Substitutions in a minibinder against ATP phosphoribosyltransferase

The target is ATP phosphoribosyltransferase from Wolinella succinogenes.

Target sequence: MITVALPKGRIAEETLDRFEKIFGERFVFEDRKLILERGEFKFLLVRNQDVPTYVLHQAADIGIVGLDVLEEQESDLIRLLDLGIGRCKVVIGSPMGSEIDYSKPQIKIATKMTNIAKKHFAKQALAVDLIKLYGSIELAPLVGLADAIVDIVETGTTMKQNHLKIDEVIMESSAYMVANRNSFYEKKDKILELQRQFSKLKEVRE

Starting binder: SDEKIEEFRQQIQEYAKIYGQGFPAIQVLQNALENLEKMAPGMTEKEIEETLKELIEIQNMFIEKANQ

Folding the sequences together gives this model.
Amino acid sequence: MITVALPKGRIAEETLDRFEKIFGERFVFEDRKLILERGEFKFLLVRNQDVPTYVLHQAADIGIVGLDVLEEQESDLIRLLDLGIGRCKVVIGSPMGSEIDYSKPQIKIATKMTNIAKKHFAKQALAVDLIKLYGSIELAPLVGLADAIVDIVETGTTMKQNHLKIDEVIMESSAYMVANRNSFYEKKDKILELQRQFSKLKEVRE
Amino acid sequence: SDEKIEEFRQQIQEYAKIYGQGFPAIQVLQNALENLEKMAPGMTEKEIEETLKELIEIQNMFIEKANQ
């Protein structure tokens, strides 16, 4: 039995479609259910940001979770495979018609991803003041709270609607298969076989 | 029901006493319960009870691993 933590939404659906292709049977949660047992697998349907916690505490042996979540939480998990789904970007954004002047003291950056932002600006030897916000980050520059933001974008529609441009892509993110360290050793042959089976699907062109 | 939801909340709080309020597993269990509370107005009593049974199973998975 391998327990898999899946993030609610499209990533879970696309992951389960790959399980179906590999094993030749249907993997579908019943309506409103959080647990699916099928074949050698038990699936837990959880919040995206909670996947690393389920895997770290071995409530799941493996999980599927965005690289942005892994990097922001700094989770100590074995990264097995990039599935190439749930693609997005972490970007620096600022008001249209403006330029960020990093020569000024204490540029203010609004974000909920303070660890990713801190690492990025430290690597560039830039002194910035990080302002942690949990919502409405795109409004911070417009009301004068910050000079720029660090946020996740898929299409850029929300930023454009708020008159923000993308100044820089800090990282690209997609969903990774990750494993608990103890589960990896305890169930090594099964986990490595699953990784290999998923890797073969990724190599098949469209 | 509100009564069963509150019973599960109290179970999470007992778990927090054993392992500390800052233990990450407590937050994910609270997050799952908050989601159930948001969805509950659109759910039948049977659906709520079935979801609570699943949340209790998840809680037990964390407790079993914490005791290893």
């Amino acid at each position: 039995m391998i327990t898999v933590a899946l993030p609610k939404g499209r990533i879970a659906e696309e992951t389960l479609d790959r399980f179906e292709k590999i094993f030749g049977e249907r993997f579908v949660f019943e309506d409103r259910k959080l647990i699916l047992e099928r074949g050698e697998f038990k699936f837990l349907l959880v919040r995206n940001q909670d996947v690393p916690t389920y895997v770290l505490h071995q409530a799941a042996d493996i999980g599927i979770v965005g690289l942005d979540v892994l990097e922001e939480q700094e989770s100590d998990l074995i990264r097995l495979l990039d599935l190439g789904i749930g693609r997005c970007k972490v970007v620096i954004g600022s008001p249209m018609g403006s330029e960020i002047d990093y020569s000024k003291p204490q540029i203010k950056i609004a974000t909920k991803m303070t660890n990713i932002a801190k690492k990025h600006f430290a690597k560039q030897a830039l002194a910035v003041d990080l302002i942690k916000l949990y919502g409405s980050i795109e409004l911070a520059p417009l009301v004068g709270l910050a000079d720029a933001i660090v946020d996740i974008v898929e299409t850029g529609t929300t930023m454009k609607q708020n008159h923000l441009k993308i100044d820089e892509v800090i990282m690209e993110s997609s969903a990774y298969m990750v494993a608990n360290r103890n589960s990896f050793y305890e169930k090594k042959d099964k986990i490595l076989e699953l990784q290999r089976q998923f890797s073969k699907l990724k190599e098949v062109r469209e | 029901s509100d009564e069963k939801i509150e019973e599960f909340r109290q179970q999470i709080q007992e778990y927090a006493k054993i392992y500390g309020q800052g233990f990450p597993a407590i937050q994910v269990l609270q997050n799952a319960l908050e989601n159930l509370e948001k969805m509950a107005p659109g759910m039948t009593e049977k659906e709520i009870e079935e979801t609570l049974k699943e949340l209790i199973e998840i809680q037990n998975m964390f407790i079993e691993k914490a005791n290893q």

All structures and changes in binding described here are predicted, not measured.

Trial 1. Problem: In the binder's third helix, Phe62 rests against target Tyr54, His57 and Ala59, and Lys65 against target Gln58. Would glutamine in place of Phe62 and asparagine in place of Lys65 disrupt binding? Solution: Yes, predicted binding is severely disrupted, and the variant cannot be placed reliably. Losing hydrophobic packing is a plausible cause, though either substitution could be responsible. The starting design remains the baseline.

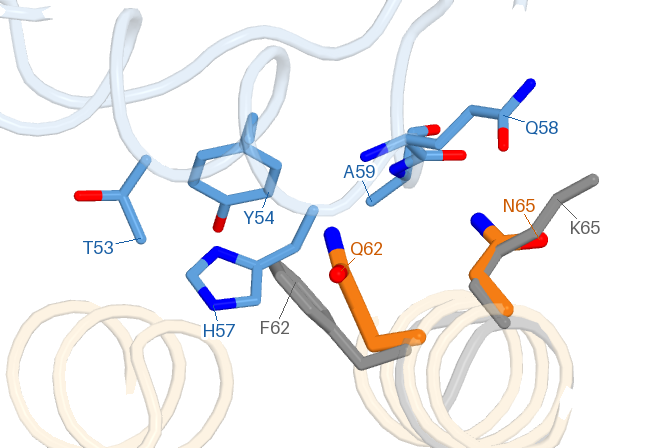
Glutamine and asparagine in place of Phe62 and Lys65, overlaid on the baseline pose near target Tyr54, His57 and Gln58, with old side chains gray, new ones orange and target residues blue. The close-ups each come from a single predicted structure, whose polar contacts are dashed; the text goes by what most predictions agree on, which may be fewer bonds.

Trial 2. Problem: In the same helix, Glu50 grazes target Lys33, while Glu54 contacts target Lys33, Leu34 and Ile35, hydrogen-bonding to the backbone of the latter two. Is binding enhanced by isoleucine in place of Glu50 and aspartate in place of Glu54? Solution: Yes, modelled binding is enhanced, and this variant becomes the baseline. Ile50 lies against target Arg32 and Lys33, Asp54 keeps the backbone bonds and adds a salt bridge to Lys33, and binder Thr51 bonds to Arg32's backbone. Better packing and charge pairing may both contribute.

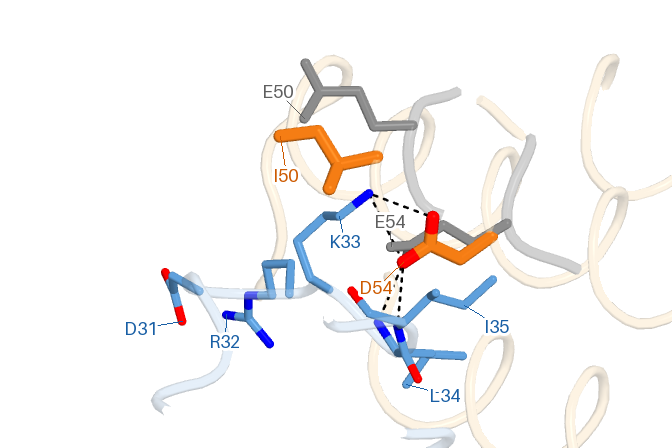
Isoleucine and aspartate in place of Glu50 and Glu54, beside target Asp31 through Ile35.

Trial 3. Problem: Phe23, in a binder loop, only brushes target His57. Does asparagine in its place disrupt association? Solution: No, predicted association is promoted, and Asn23 joins the baseline. It too only brushes His57, while binder Ala25 gains contact with that histidine and binder Asn31 loses its hydrogen bond to target Asp50. These contacts do not clearly explain the gain.

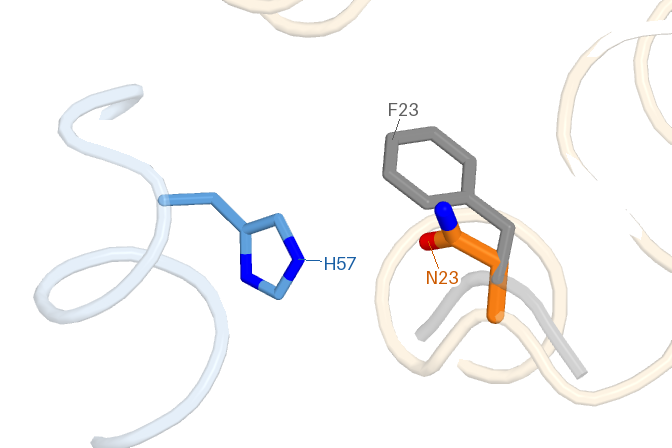
Asparagine in place of Phe23, beside target His57.

Trial 4. Problem: Asn35, in the binder's second helix, scarcely reaches target Lys8. With aspartate in its place, would the variant bind less well than the baseline? Solution: No, it is expected to bind better, and Asp35 is carried forward. It forms salt bridges with target Lys8 and Arg47, so its negative charge probably suits this positive patch. Binder Asn23 also gains a hydrogen bond to target His57, and binder Asn31 bonds to target Arg47 and Asp50.

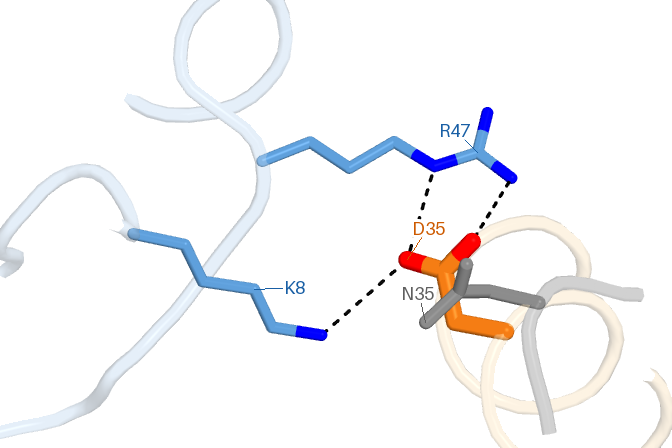
Aspartate in place of Asn35, beside target Lys8 and Arg47.

Trial 5. Problem: Binder Asp54 pairs with target Lys33 and bonds to the backbone of target Leu34 and Ile35. Does tryptophan in its place help or hurt? Solution: It hurts predicted binding greatly, so Asp54 stays. Trp54 retains only packing against Ile35, probably because its bulky, uncharged ring cannot reproduce the carboxylate's polar interactions.

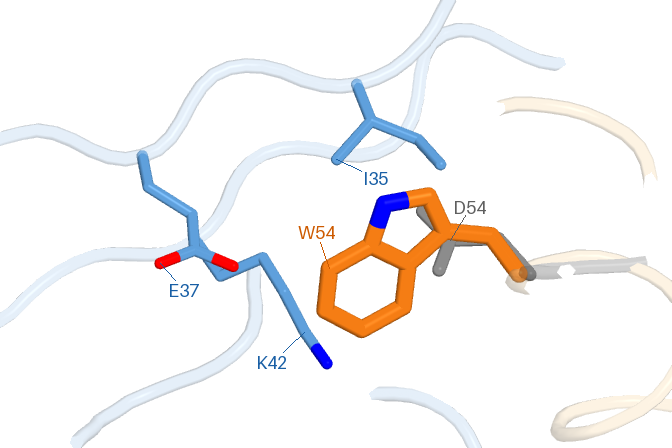
Tryptophan in place of Asp54, with the baseline overlaid on the new pose, near target Ile35, Glu37 and Lys42.

Trial 6. Problem: Binder Ile50 contacts target Arg32 and Lys33, while neighboring Thr51 bonds to Arg32's backbone and touches target Leu34. What is the binding consequence of asparagine in place of Ile50 and aspartate in place of Thr51? Solution: Computed binding is reduced, and neither is kept. Both new residues merely skim this target loop, suggesting that the lost packing, the lost hydrogen bond or both matter.

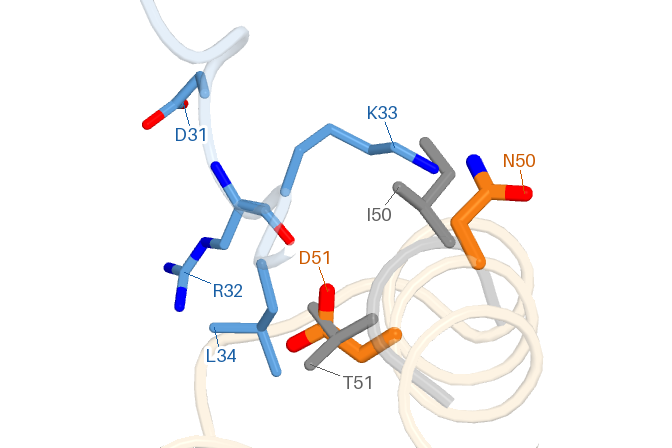
Asparagine and aspartate in place of Ile50 and Thr51, beside target Asp31 through Leu34.

Trial 7. Problem: Met43, in a binder loop, leans on target Arg32, whose backbone bonds to binder Thr51. Would leucine in place of Met43 and isoleucine in place of Thr51 disrupt binding? Solution: No, predicted binding looks undisturbed, and the baseline stands. Leu43 still meets Arg32, and Ile51 fits against target Arg32 and Leu34, perhaps offsetting the missing hydrogen bond.

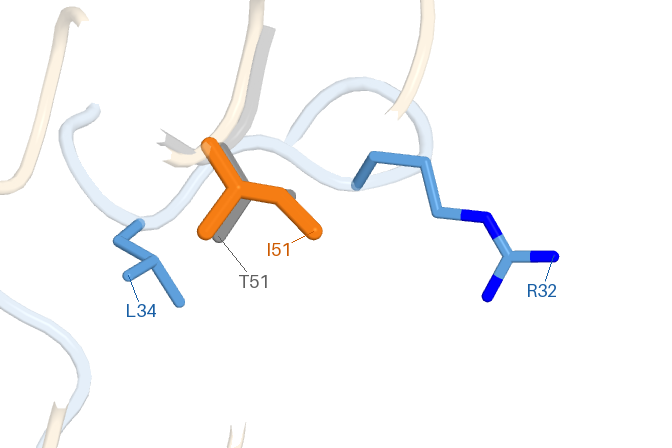
Isoleucine in place of Thr51, beside target Arg32 and Leu34.

Trial 8. Problem: Gln59, in the binder's third helix, makes no consistent target contact. Is binding enhanced by phenylalanine in its place? Solution: No, modelled binding is essentially unaltered, so Gln59 stays. Phe59 finds no lasting partner either, which probably explains the result. Binder Asn23 loses its bond to target His57 without evident cost.

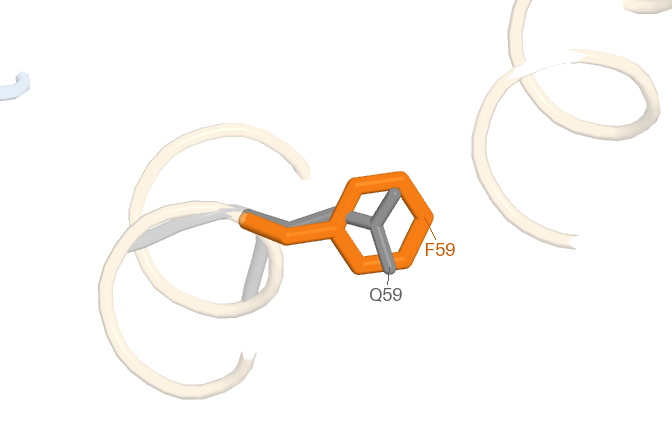
Phenylalanine in place of Gln59, with no target residue near enough to draw.

Trial 9. Problem: Further along that helix, Met61 nestles against target Lys42 and Leu44. Does tryptophan in its place disrupt association? Solution: Yes, predicted association is disrupted, and Met61 stays. Trp61 instead touches target Ala59 and bonds to its backbone, while binder Asn23 loses its bond to target His57. Flexible methionine probably fits the target's strand better than a large, rigid ring does.

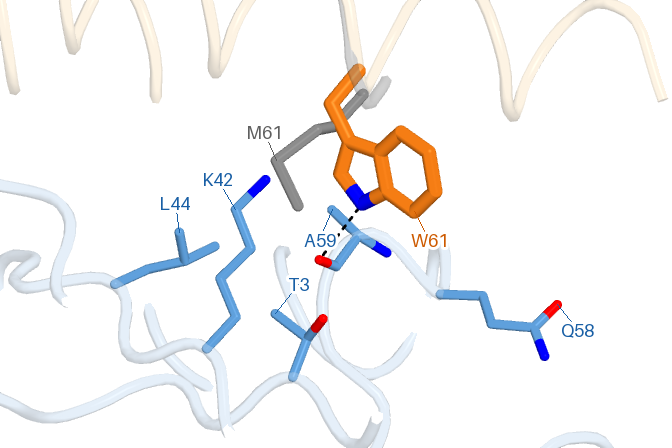
Tryptophan in place of Met61, near target Lys42, Leu44 and Ala59.

Trial 10. Problem: Binder Ile50 and Asp54 together hold target Arg32 through Ile35. With tryptophan in place of Ile50 and glutamine in place of Asp54, would the variant bind less well than the baseline? Solution: Yes, it is expected to bind less well and is set aside. Trp50 contacts target Lys33 but not Arg32, while Gln54 lacks the salt bridge and the bond to Ile35's backbone. Either substitution could explain the decline.

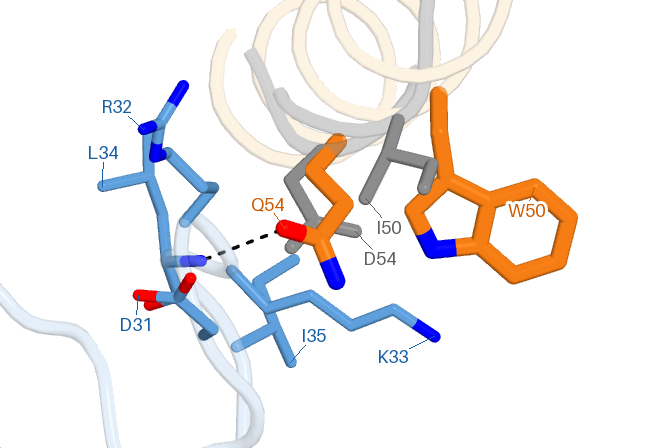
Tryptophan and glutamine in place of Ile50 and Asp54, beside target Asp31 through Ile35.

Trial 11. Problem: In the binder's third helix, Glu47 pairs with target Arg32 near negatively charged target Asp31, and Phe62 covers target Tyr54, His57 and Ala59. Do lysine in place of Glu47 and isoleucine in place of Phe62 help or hurt? Solution: Neither, by prediction, so the baseline holds. Lys47 pairs with Asp31 but sits near positive Arg32, apparently exchanging one attraction and repulsion for another. Ile62 keeps phenylalanine's partners.

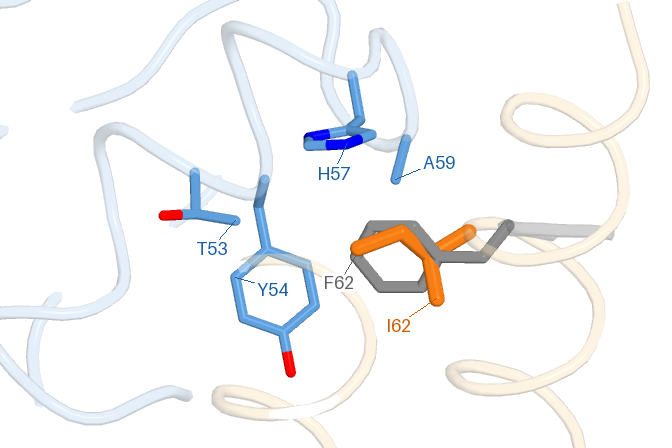
Isoleucine in place of Phe62, near target Tyr54, His57 and Ala59.

Trial 12. Problem: In the binder's second helix, Val28 sits against target Asp50, Thr53 and Tyr54, and Glu34 forms a salt bridge with target Arg47. What is the binding consequence of tryptophan in place of Val28 and glutamine in place of Glu34? Solution: Computed binding is sharply reduced, and neither is kept. Trp28 loses contact with Tyr54, and Gln34 hardly reaches Arg47. Excess bulk, lost charge or both may be responsible.

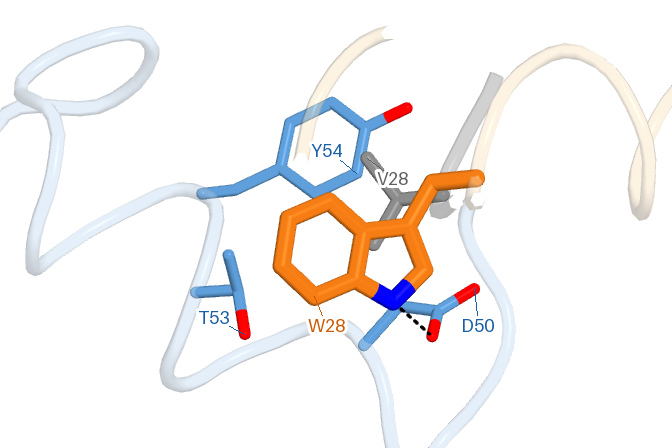
Tryptophan in place of Val28, beside target Asp50, Thr53 and Tyr54.

Trial 13. Problem: In the binder's third helix, Ile58 touches target Ile35 and Tyr54, and Phe62 touches target Tyr54, His57 and Ala59. Would valine in place of Ile58 and methionine in place of Phe62 disrupt binding? Solution: No, modelled binding looks undisturbed, and the baseline remains. Both positions keep their partners, suggesting that this surface accepts several hydrophobic shapes.

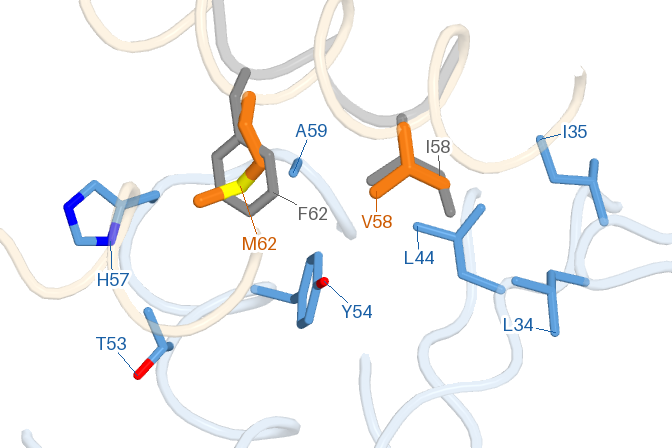
Valine and methionine in place of Ile58 and Phe62, near target Ile35, Tyr54, His57 and Ala59.

Trial 14. Problem: Binder Asn23 hydrogen-bonds to target His57, and Ala25, in the binder's second helix, grazes target Thr53 and His57. Is binding enhanced by histidine in place of Asn23 and methionine in place of Ala25? Solution: No, predicted binding is essentially unaltered, and neither is adopted. His23 just brushes His57, and Met25 just brushes Thr53, so the lost hydrogen bond seems dispensable.

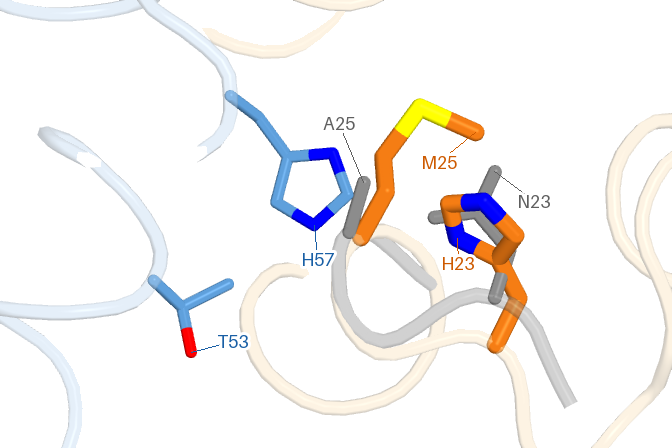
Histidine and methionine in place of Asn23 and Ala25, beside target Thr53 and His57.

Trial 15. Problem: Binder Asp35 pairs with target Lys8 and Arg47, while binder Asp54 engages target Lys33 and the adjoining backbone. Do glutamate in place of Asp35 and leucine in place of Asp54 disrupt association? Solution: Yes, computed association is severely disrupted, so both aspartates stay. No dependable arrangement of the complex emerges. Leucine's inability to make aspartate's polar bonds is a likely cause, though the longer Glu35 may contribute.

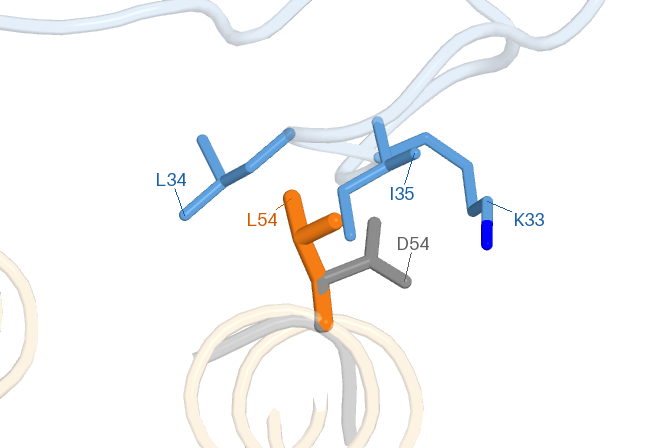
Leucine in place of Asp54, overlaid on the baseline pose beside target Lys33, Leu34 and Ile35.

Trial 16. Problem: Pro24, at the start of the binder's second helix, rests on target His57. With arginine in its place, would the variant bind less well than the baseline? Solution: No, it is expected to bind about as well, and Pro24 stays. Arg24 makes only glancing contact with target Thr53, His57 and Gln73, suggesting that close packing here matters little.

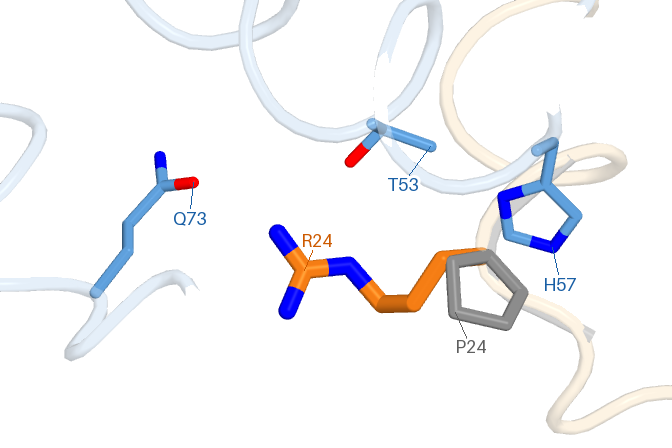
Arginine in place of Pro24, near target Thr53, His57 and Gln73.

Trial 17. Problem: Binder Asp54 holds target Lys33 by a salt bridge and target Leu34 and Ile35 through their backbone. Does proline in its place help or hurt? Solution: It hurts predicted binding greatly and is not kept. The binder shifts, and Pro54 meets target Leu44 instead. Proline cannot supply the carboxylate's bonds and may also distort the third helix.

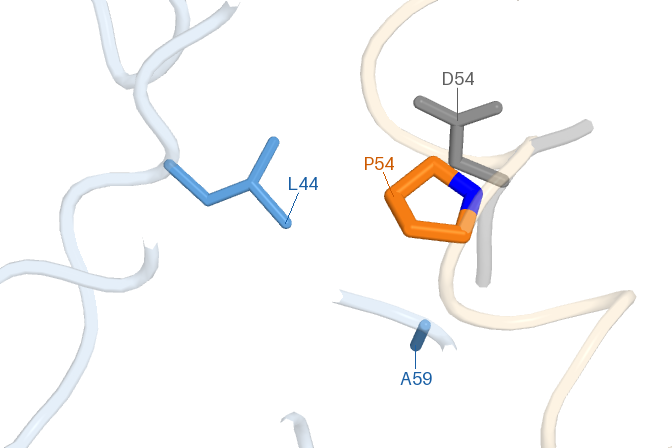
Proline in place of Asp54, with the baseline overlaid on the new pose, near target Leu44 and Ala59.

The best design is the trial 4 variant, carrying Asn23, Asp35, Ile50 and Asp54. It is predicted to bind far better than the starting design, with a confidently modelled interface.

Final binder: SDEKIEEFRQQIQEYAKIYGQGNPAIQVLQNALEDLEKMAPGMTEKEIEITLKDLIEIQNMFIEKANQ

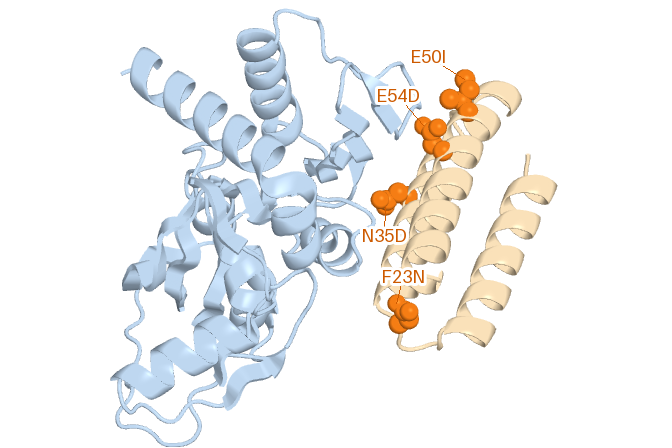
The final complex, with the target pale blue, the binder pale orange and side chains that differ from the start as orange spheres.

What does this target want from a binder? The predictions favor aspartate at binder position 54, where it engages target Lys33 and the backbone of Leu34 and Ile35, and another aspartate at binder position 35, facing target Lys8 and Arg47. On the evidence of paired substitutions, they also favor binder Ile50 and threonine or isoleucine at 51 against the target's Arg32 loop, along with the binder's compact Val28 and acidic Glu34.

Along the binder's third helix, the predictions favor hydrophobic side chains: isoleucine or valine at 58 and phenylalanine, isoleucine or methionine at 62 around target Tyr54, and methionine at 61 against target Lys42 and Leu44. Binder position 23 does better with asparagine than phenylalanine, while the substitutions tried at 24, 25, 43, 47 and 59 appear to matter little. The predictions argue against tryptophan at the packed positions tested, against trading hydrophobic contacts for polar side chains, and above all against removing the carboxylate at binder position 54.